# An antibody Fv against a Microbacterium DUF3263 protein

The target was a DUF3263 domain-containing protein from Microbacterium, possibly just one domain of it.

Target sequence: MAELKAPALLDFEARWGHHTGAKELAIMDDLDMRPARYYQLLTRAARSLDGIAHDPMTCRRVRDETATAA

Starting Fv, numbered sequentially along the heavy (H:) and light (L:) chains, whose prefixes set its residues apart from the target's: VH: QVQLQQPGAELVKPGASVKLSCKASGYDFLDSGMNWVKQRPGQGLEWIGNIFPLLNVINYNERFKSKATLTVDTSSSTAYMQLSSLTSDDSAVYYCARLIVKDKNSVYWGQGTLVTVSA VL: EIVMTQAAPSVPVTPGESVSISCRSSKSVVYSKGKSALYWFLQRPGQSPQLLIYRASNRASGVPDRFSGSGSGTAFTLRISRVEAEDVGVYYCLQIPEATITFGAGTKLELK

In silico complex, binder last:
């Protein structure tokens, strides 16, 4: 499966939001990827120019959440 | 082979707390959420909450938010649930489980811990 | 929170009969592209629950083909053809698409 681009990752994140069992299922089933890989790509997308241009509010939330978890 | 190991029983006094363990093996502990489920004798299954070790994110059933506290120790691949202010209503079997399934090989249950609250 | 309703608390059955067990949800459990995050578990006496059906209609590994699931959205059915003595236990439906995971109250399959 080709790797998802920042706009698509951020659209998925905006739809699903906070990590739940439902989101974990959707990551594995709809995106065909492991949750750990999803969050690696999402963290990169939320800091990218393309990502911020696409959905700046979702990018901010992701950056805030990953900074707190660090 | 995936295994979720739980102690068989805990006898506790009213008003006390107990910390239940669930040791996981046979899969990547960080990459899957751990669920906790309550079953009182002769009753159905109630979901208490889950914890996602990768993110340390916790979701609670609102009915259990003031009763249960979920944690993990990633170095030992062990999930914990602490139950506080125990009463006889808390006497039940408590399971840990991987419930989130994409396909037929992703669901595993522990054997359950019987918690008995007795004066 | 999605409420899962299994209207029949028990179903008496004679071995060899076919039975259906119903599960309804208070809201749609569709999570993507018409797929329903609806699961069926069997709990035999003294045992942990066991997965039978995932995503409404797919049999889990090792589950005999006399078990089948159907339905979508809010109404679901587990069918057991030619019931055997080993099928006795409590059948639960489970939904995942919301943050709170919920079970139905269970339907006990009993031999007459």
């Amino acid at each position: 499966m080709a790797e998802l681009k920042a706009p698509a990752l951020l659209d998925f994140e905006a739809r699903w939001g906070h990590h739940t069992g439902a989101k974990e299922l959707a990551i594995m089933d709809d995106l065909d990827m492991r949750p750990a890989r999803y969050y690696q790509l999402l963290t990169r997308a939320a800091r990218s120019l393309d990502g911020i241009a696409h959905d700046p509010m979702t990018c901010r939330r992701v950056r805030d959440e990953t900074a707190t978890a660090a | 082979q995936v295994q979720l190991q739980q102690p068989g029983a805990e006898l506790v006094k009213p008003g006390a707390s107990v910390k239940l363990s669930c040791k996981a093996s046979g899969y990547d502990f960080l990459d899957s959420g751990m669920n906790w489920v309550k079953q009182r004798p002769g009753q159905g299954l109630e979901w208490i909450g889950n914890i996602f070790p990768l993110l340390n994110v916790i979701n609670y059933n609102e009915r259990f938010k003031s009763k249960a506290t979920l944690t993990v120790d990633t170095s030992s691949s062990t999930a914990y649930m602490q139950l506080s202010s125990l009463t006889s209503d808390d006497s039940a079997v408590y399971y840990c489980a991987r419930l989130i399934v994409k396909d037929k090989n992703s669901v595993y249950w522990g054997q359950g811990t019987l918690v008995t609250v007795s004066a | 929170e999605i409420v899962m309703t299994q209207a029949a608390p028990s179903v008496p059955v004679t071995p060899g009969e076919s039975v259906s067990i119903s599960c309804r949800s208070s809201k749609s459990v569709v999570y993507s592209k018409g797929k329903s995050a609806l699961y069926w578990f069997l709990q035999r006496p003294g045992q942990s629950p066991q997965l039978l059906i995932y995503r409404a209609s797919n049999r889990a590994s090792g589950v005999p083909d006399r078990f089948s699931g159907s339905g979508s959205g809010t109404a679901f059915t587990l069918r057991i053809s030619r019931v055997e003595a080993e099928d006795v236990g409590v059948y639960y439906c489970l939904q995942i698409p919301e943050a709170t995971i919920t079970f139905g109250a269970g339907t006990k399959l009993e031999l007459k």

All structures and binding effects here were computed, and it would take experiments to confirm them.

## The heavy-chain loops around E24 and R34

For binding to the target, H:F52→Y + H:I100→V was predicted to be inconsequential. In CDR-H2, phenylalanine had lain against the target's H19, T20, G21 and E24, while tyrosine kept only H19. The shorter valine in CDR-H3 held E24 and L25 but let go of G21. New light-chain contacts with A22 may have compensated.

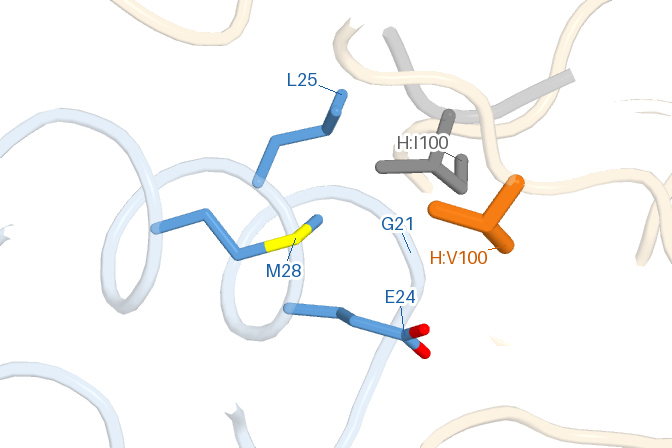
H:I100→V beside G21, E24, L25 and M28, with the old side chain in gray, the new one in orange and the target's residues in blue. In every panel, a dashed line is a polar contact in that particular model; the text counts only contacts that most of the models share.

The predicted consequence of H:D28→Y + H:S32→Y was preserved binding. In CDR-H1, H:Y28 gave up a salt bridge with R34 to rest on A36, and H:Y32 reached M28 where serine had only grazed E24. This looked like an even trade of charge pairing for packing, and the parent, our best design so far, stayed.

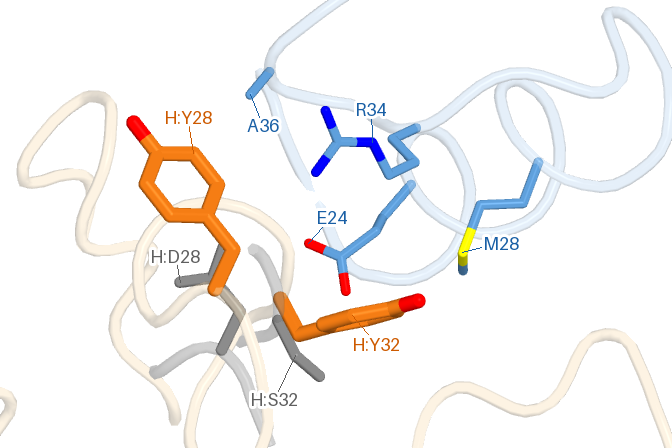
H:D28→Y + H:S32→Y near the target's E24, M28, R34 and A36.

With H:G33→T + L:S36→N, the modelled hold on the target became tighter, giving us a new parent. Glycine had hydrogen-bonded to E24 through its backbone. Threonine kept that bond and added one from its hydroxyl, a natural partner for a carboxylate, while H:F52 shifted toward P35 and Y39. Neither residue at L:36 made lasting contact, so threonine was the likelier contributor, though it was never tested alone.

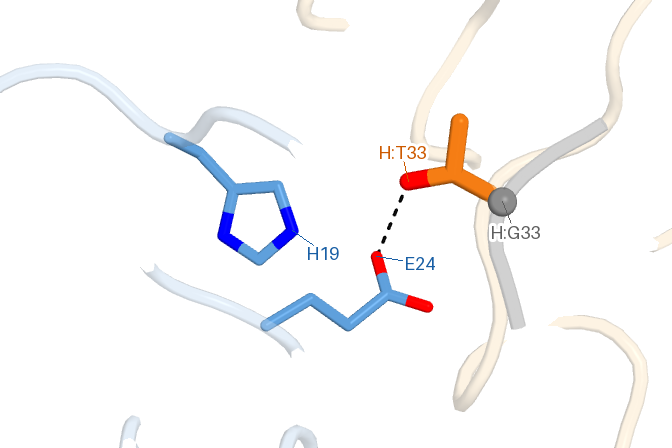
H:G33→T beside the target's H19 and E24.

H:D31→N + H:K102→T was predicted to harm binding. Asparagine kept the hydrogen bond to the A36 backbone but lost the salt bridge with R34. Threonine still touched M28, but lacked the lysine's bond to that backbone, its contact with D29 and its salt bridge with D32. Other binder residues picked up R34 and D32, apparently without making up the loss.

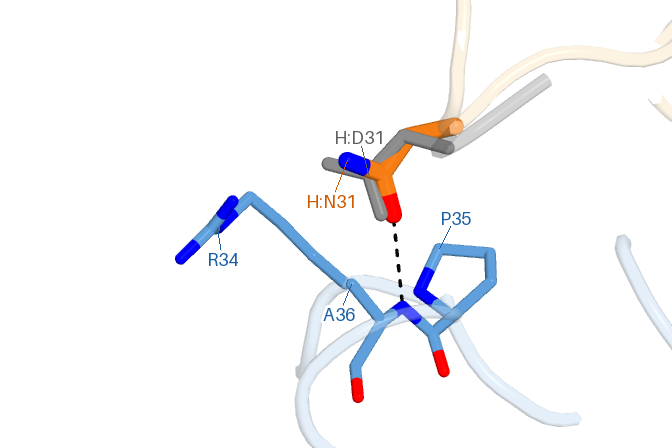
H:D31→N beside the target's R34, P35 and A36.

The computed consequence of H:T33→K + H:I100→H was greatly weakened binding. Lysine might seem a good match for E24, yet it only brushed that residue and lost threonine's hydrogen bonds. Histidine did bond to E24, but abandoned isoleucine's contacts with G21 and L25. This patch probably suited compact side chains better.

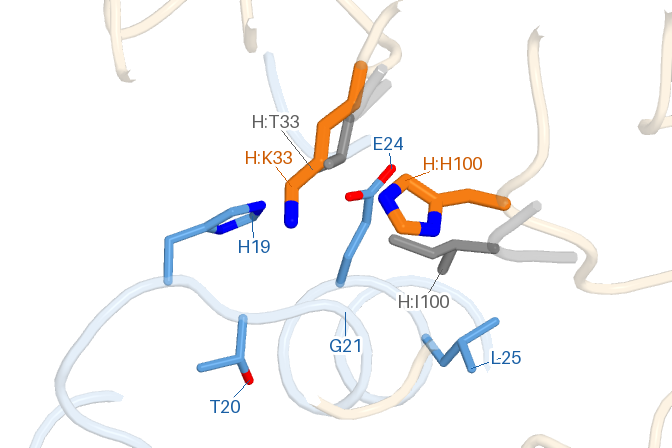
H:T33→K + H:I100→H among the target's H19, T20, G21, E24 and L25.

## The charged edges and CDR-L3

H:D31→E + L:K35→Y loosened the predicted hold. The longer glutamate still paired with R34 but lost the hydrogen bond to the A36 backbone. In CDR-L1, tyrosine leaned on D29 in place of lysine's salt bridge with D30. Either loss could have mattered.

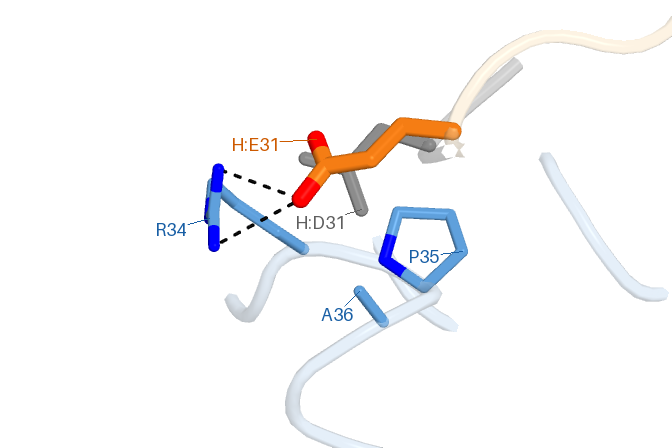
H:D31→E beside the target's R34, P35 and A36.

For predicted binding, L:S32→M + L:R55→K made little difference. Methionine exchanged serine's hydrogen bond to D30 for packing along A26, D29 and D30, and the L:K35 bridge to D30 also went. In CDR-L2, lysine kept arginine's salt bridge with D29, suggesting that either positive side chain could serve.

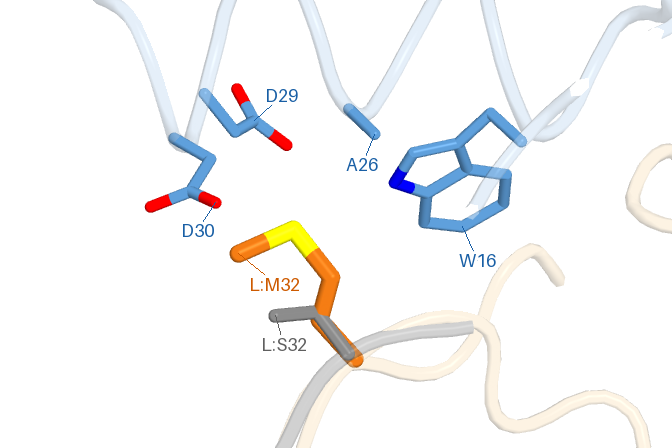
L:S32→M near the target's W16, A26, D29 and D30.

H:V107→K + L:A99→K likewise preserved binding in the model. H:107 had no consistent target contact before or after. In CDR-L3, alanine had just skimmed T20 and lysine reached H18, but neither new charge found an acidic partner on the target. The parent stayed.

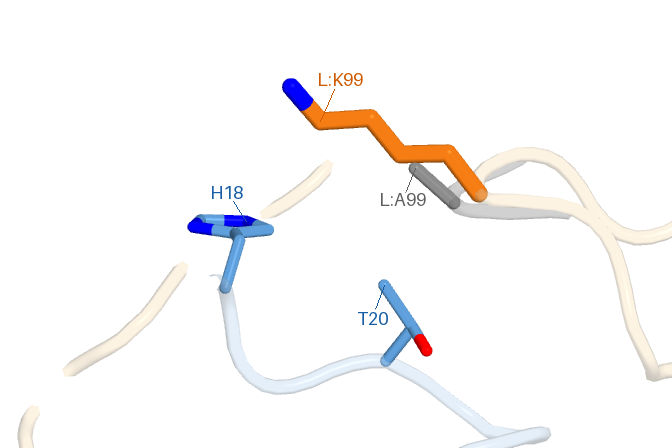
L:A99→K near the target's H18 and T20.

## The H19–Y39 surface and the helix bearing L25

After H:F52→Y + H:K102→P, the modelled hold was neither tighter nor looser. Tyrosine kept H19 and Y39, losing P35. Proline touched M28 but gave up lysine's backbone hydrogen bond and its salt bridge with D32. That bridge therefore seemed dispensable, which shifted suspicion for the earlier H:D31→N + H:K102→T result toward the loss of aspartate.

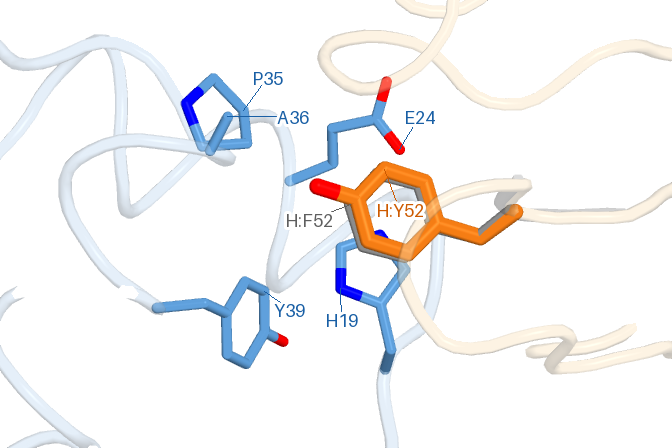
H:F52→Y among the target's H19, E24, P35, A36 and Y39.

H:F52→N + H:I100→K was predicted to be severely harmful. The model could not place this variant reliably, so there were no new contacts to read. The edits had replaced the ring against H19, P35 and Y39 and the hydrocarbon against G21, E24 and L25 with polar groups, plausibly undermining both patches.

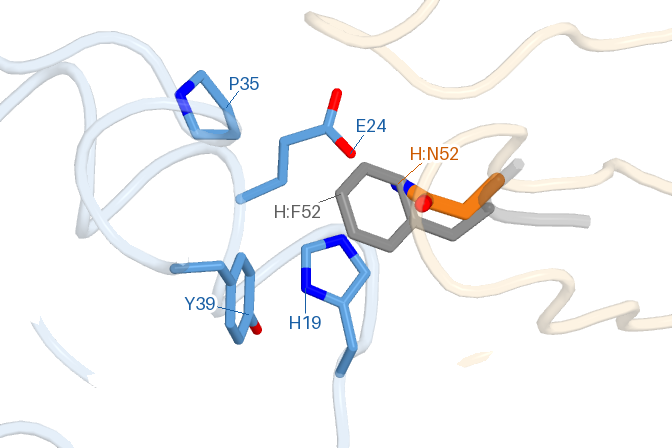
H:F52→N with the target's H19, E24, P35 and Y39.

The predicted consequence of H:V101→K + L:I101→E was strengthened binding, and this pair joined the parent. Lysine, like valine, only grazed L25, while glutamate came faintly into contact with G21. Elsewhere, H:D28 paired with R34, H:N59 bonded to the H19 backbone and L:Y31 reached A26. The edited residues' own contacts did not explain the gain.

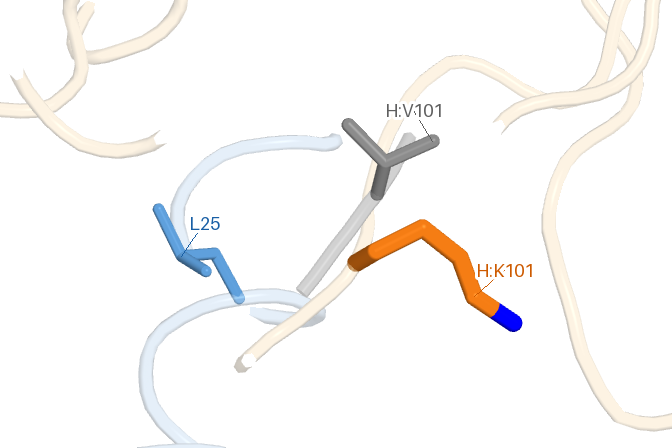
H:V101→K near the target's L25.

With H:F52→W + L:I96→S, the computed hold was far looser. Tryptophan met the same H19, P35 and Y39, but H:T33 lost its hydrogen bonds to E24, and H:D31 its bond to A36. Serine hardly reached G21 and A22, which isoleucine had covered. The larger ring may have displaced CDR-H1, though the lost light-chain packing could also have been responsible.

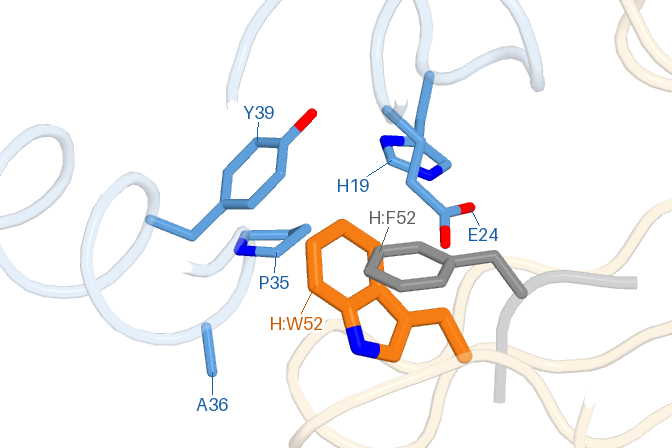
H:F52→W among the target's H19, E24, P35, A36 and Y39.

L:S32→G + L:Y39→G was harmful to predicted binding. Glycine removed the serine's hydrogen bond to D30 and, unlike the earlier methionine, offered little packing in return. L:Y39 had only skimmed L25, but its ring may have supported the loop, since L:K35 also lost its salt bridge with D29.

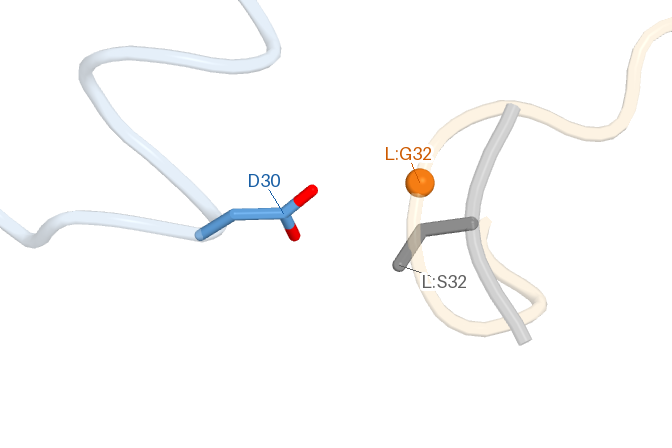
L:S32→G beside the target's D30.

H:F52→I + L:A37→P greatly weakened binding in the model, which found no trustworthy arrangement for the complex. Isoleucine lacked the flat face that had met H19, P35 and Y39. Proline, replacing an alanine at the fringe of L25, may have distorted CDR-L1. Both explanations remained conjecture.

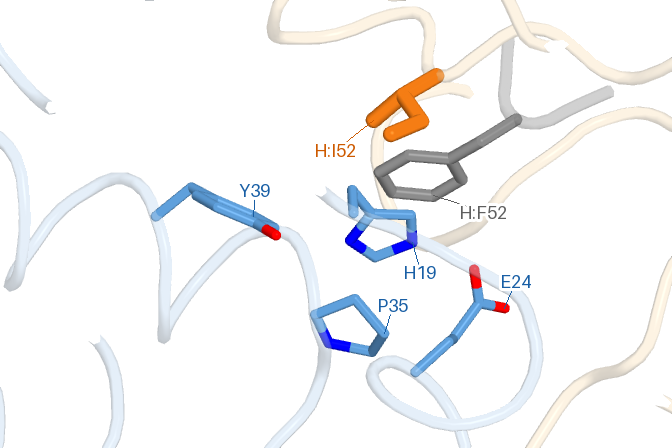
H:F52→I with the target's H19, E24, P35 and Y39.

H:F52→I + L:R55→T left the predicted hold much looser. Isoleucine retained only H19, and threonine lost arginine's packing and salt bridge with D29. The binder shifted, breaking CDR-H1 contacts with E24, R34 and A36 and bringing H:R98 near the like-charged R34. Greasiness alone seemed insufficient at H:52, although the second edit clouded that reading.

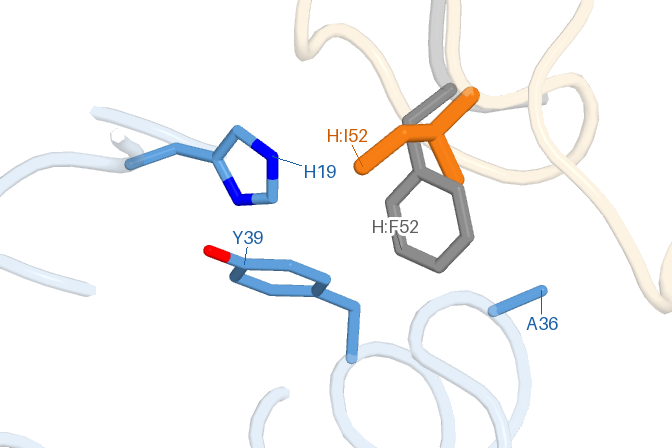
H:F52→I near the target's H19, A36 and Y39, with the old binder laid onto the new pose.

## The H18–H19 loop and CDR-H3

For binding to the target, H:V57→H + H:I100→V was predicted to be beneficial, and it became the parent. In CDR-H2, valine had simply rested on H19. Histidine lay against both H18 and H19 and hydrogen-bonded to the H19 backbone, while neighbouring H:I58 gained a backbone bond to H18. H:V100 kept G21 and L25, trading M28 for E24. Since that edit had appeared in a neutral variant, the histidine was the likelier source of the gain.

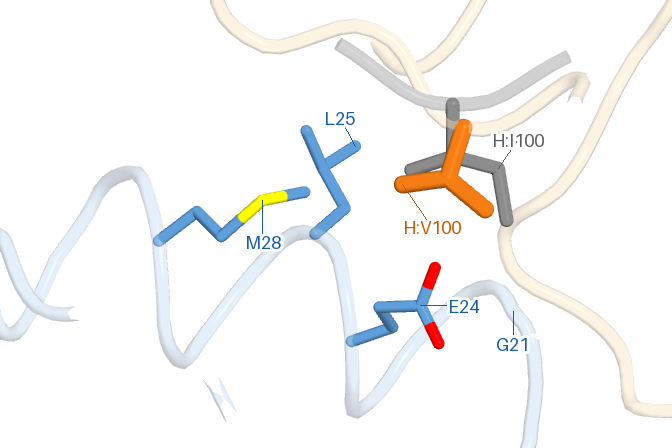
H:I100→V beside the target's G21, E24, L25 and M28.

The predicted consequence of H:F52→L + H:K102→R was weakened binding. Leucine kept H19 but lost P35 and Y39. Arginine retained the bonds to M28 and D32 and added a salt bridge with D29, while L:K35 lost its own bridge there. D29 thus seemed merely to change partners, leaving the missing ring uncompensated.

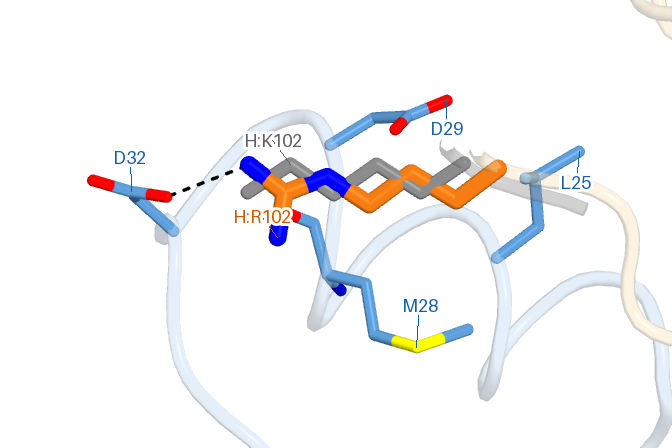
H:K102→R near the target's L25, M28, D29 and D32.

H:H57→V + L:N36→S, restoring the starting residues, loosened the modelled hold. Valine still touched H18 and H19, but the hydrogen bond to the H19 backbone vanished, as did the H:I58 bond to H18. L:36 again made no lasting contact. This supported a role for histidine's hydrogen bonding, though an indirect effect of L:36 could not be excluded.

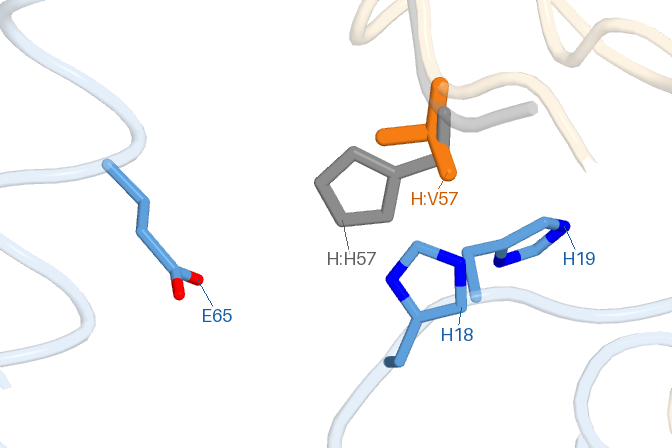
H:H57→V near the target's H18, H19 and E65.

## The whole interface

The best design carried H:G33→T + H:V57→H + H:I100→V + H:V101→K + L:S36→N + L:I101→E. It was predicted to bind far better than the starting Fv, with a confidently modelled interface.

Final sequence: VH: QVQLQQPGAELVKPGASVKLSCKASGYDFLDSTMNWVKQRPGQGLEWIGNIFPLLNHINYNERFKSKATLTVDTSSSTAYMQLSSLTSDDSAVYYCARLVKKDKNSVYWGQGTLVTVSA VL: EIVMTQAAPSVPVTPGESVSISCRSSKSVVYSKGKNALYWFLQRPGQSPQLLIYRASNRASGVPDRFSGSGSGTAFTLRISRVEAEDVGVYYCLQIPEATETFGAGTKLELK

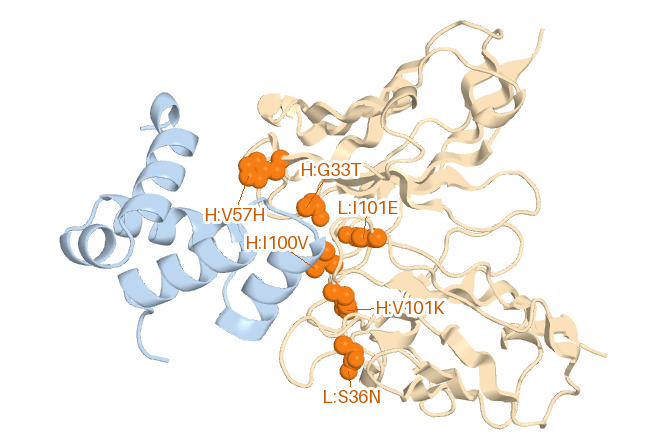
The final complex, with the target in pale blue, the binder in pale orange and side chains that differ from the start as orange spheres.

So what did this target want? With every edit made in a pair, the preferences were inferences. The predictions favored phenylalanine or tyrosine at H:52 against H19 and Y39, valine or isoleucine at H:100 against G21 and L25, and isoleucine at L:96 over G21. Around that packing they favored well-placed hydrogen bonds: threonine at H:33 for E24, histidine at H:57 for the H18–H19 loop, and aspartate at H:31, which reached both R34 and the A36 backbone.

The acidic D29 and D30 were met by positive side chains at L:35 and L:55, with serine or methionine at L:32. The salt bridges from H:28 and H:102 appeared more negotiable, and H:K101 with L:E101 was favored for reasons the contacts left open.

The predictions argued against variants with a non-aromatic or oversized residue at H:52, lysine at H:33, a polar residue at H:100 or L:96, or glycines at L:32 and L:39. A complementary charge seemed to be no substitute for a side chain that fitted.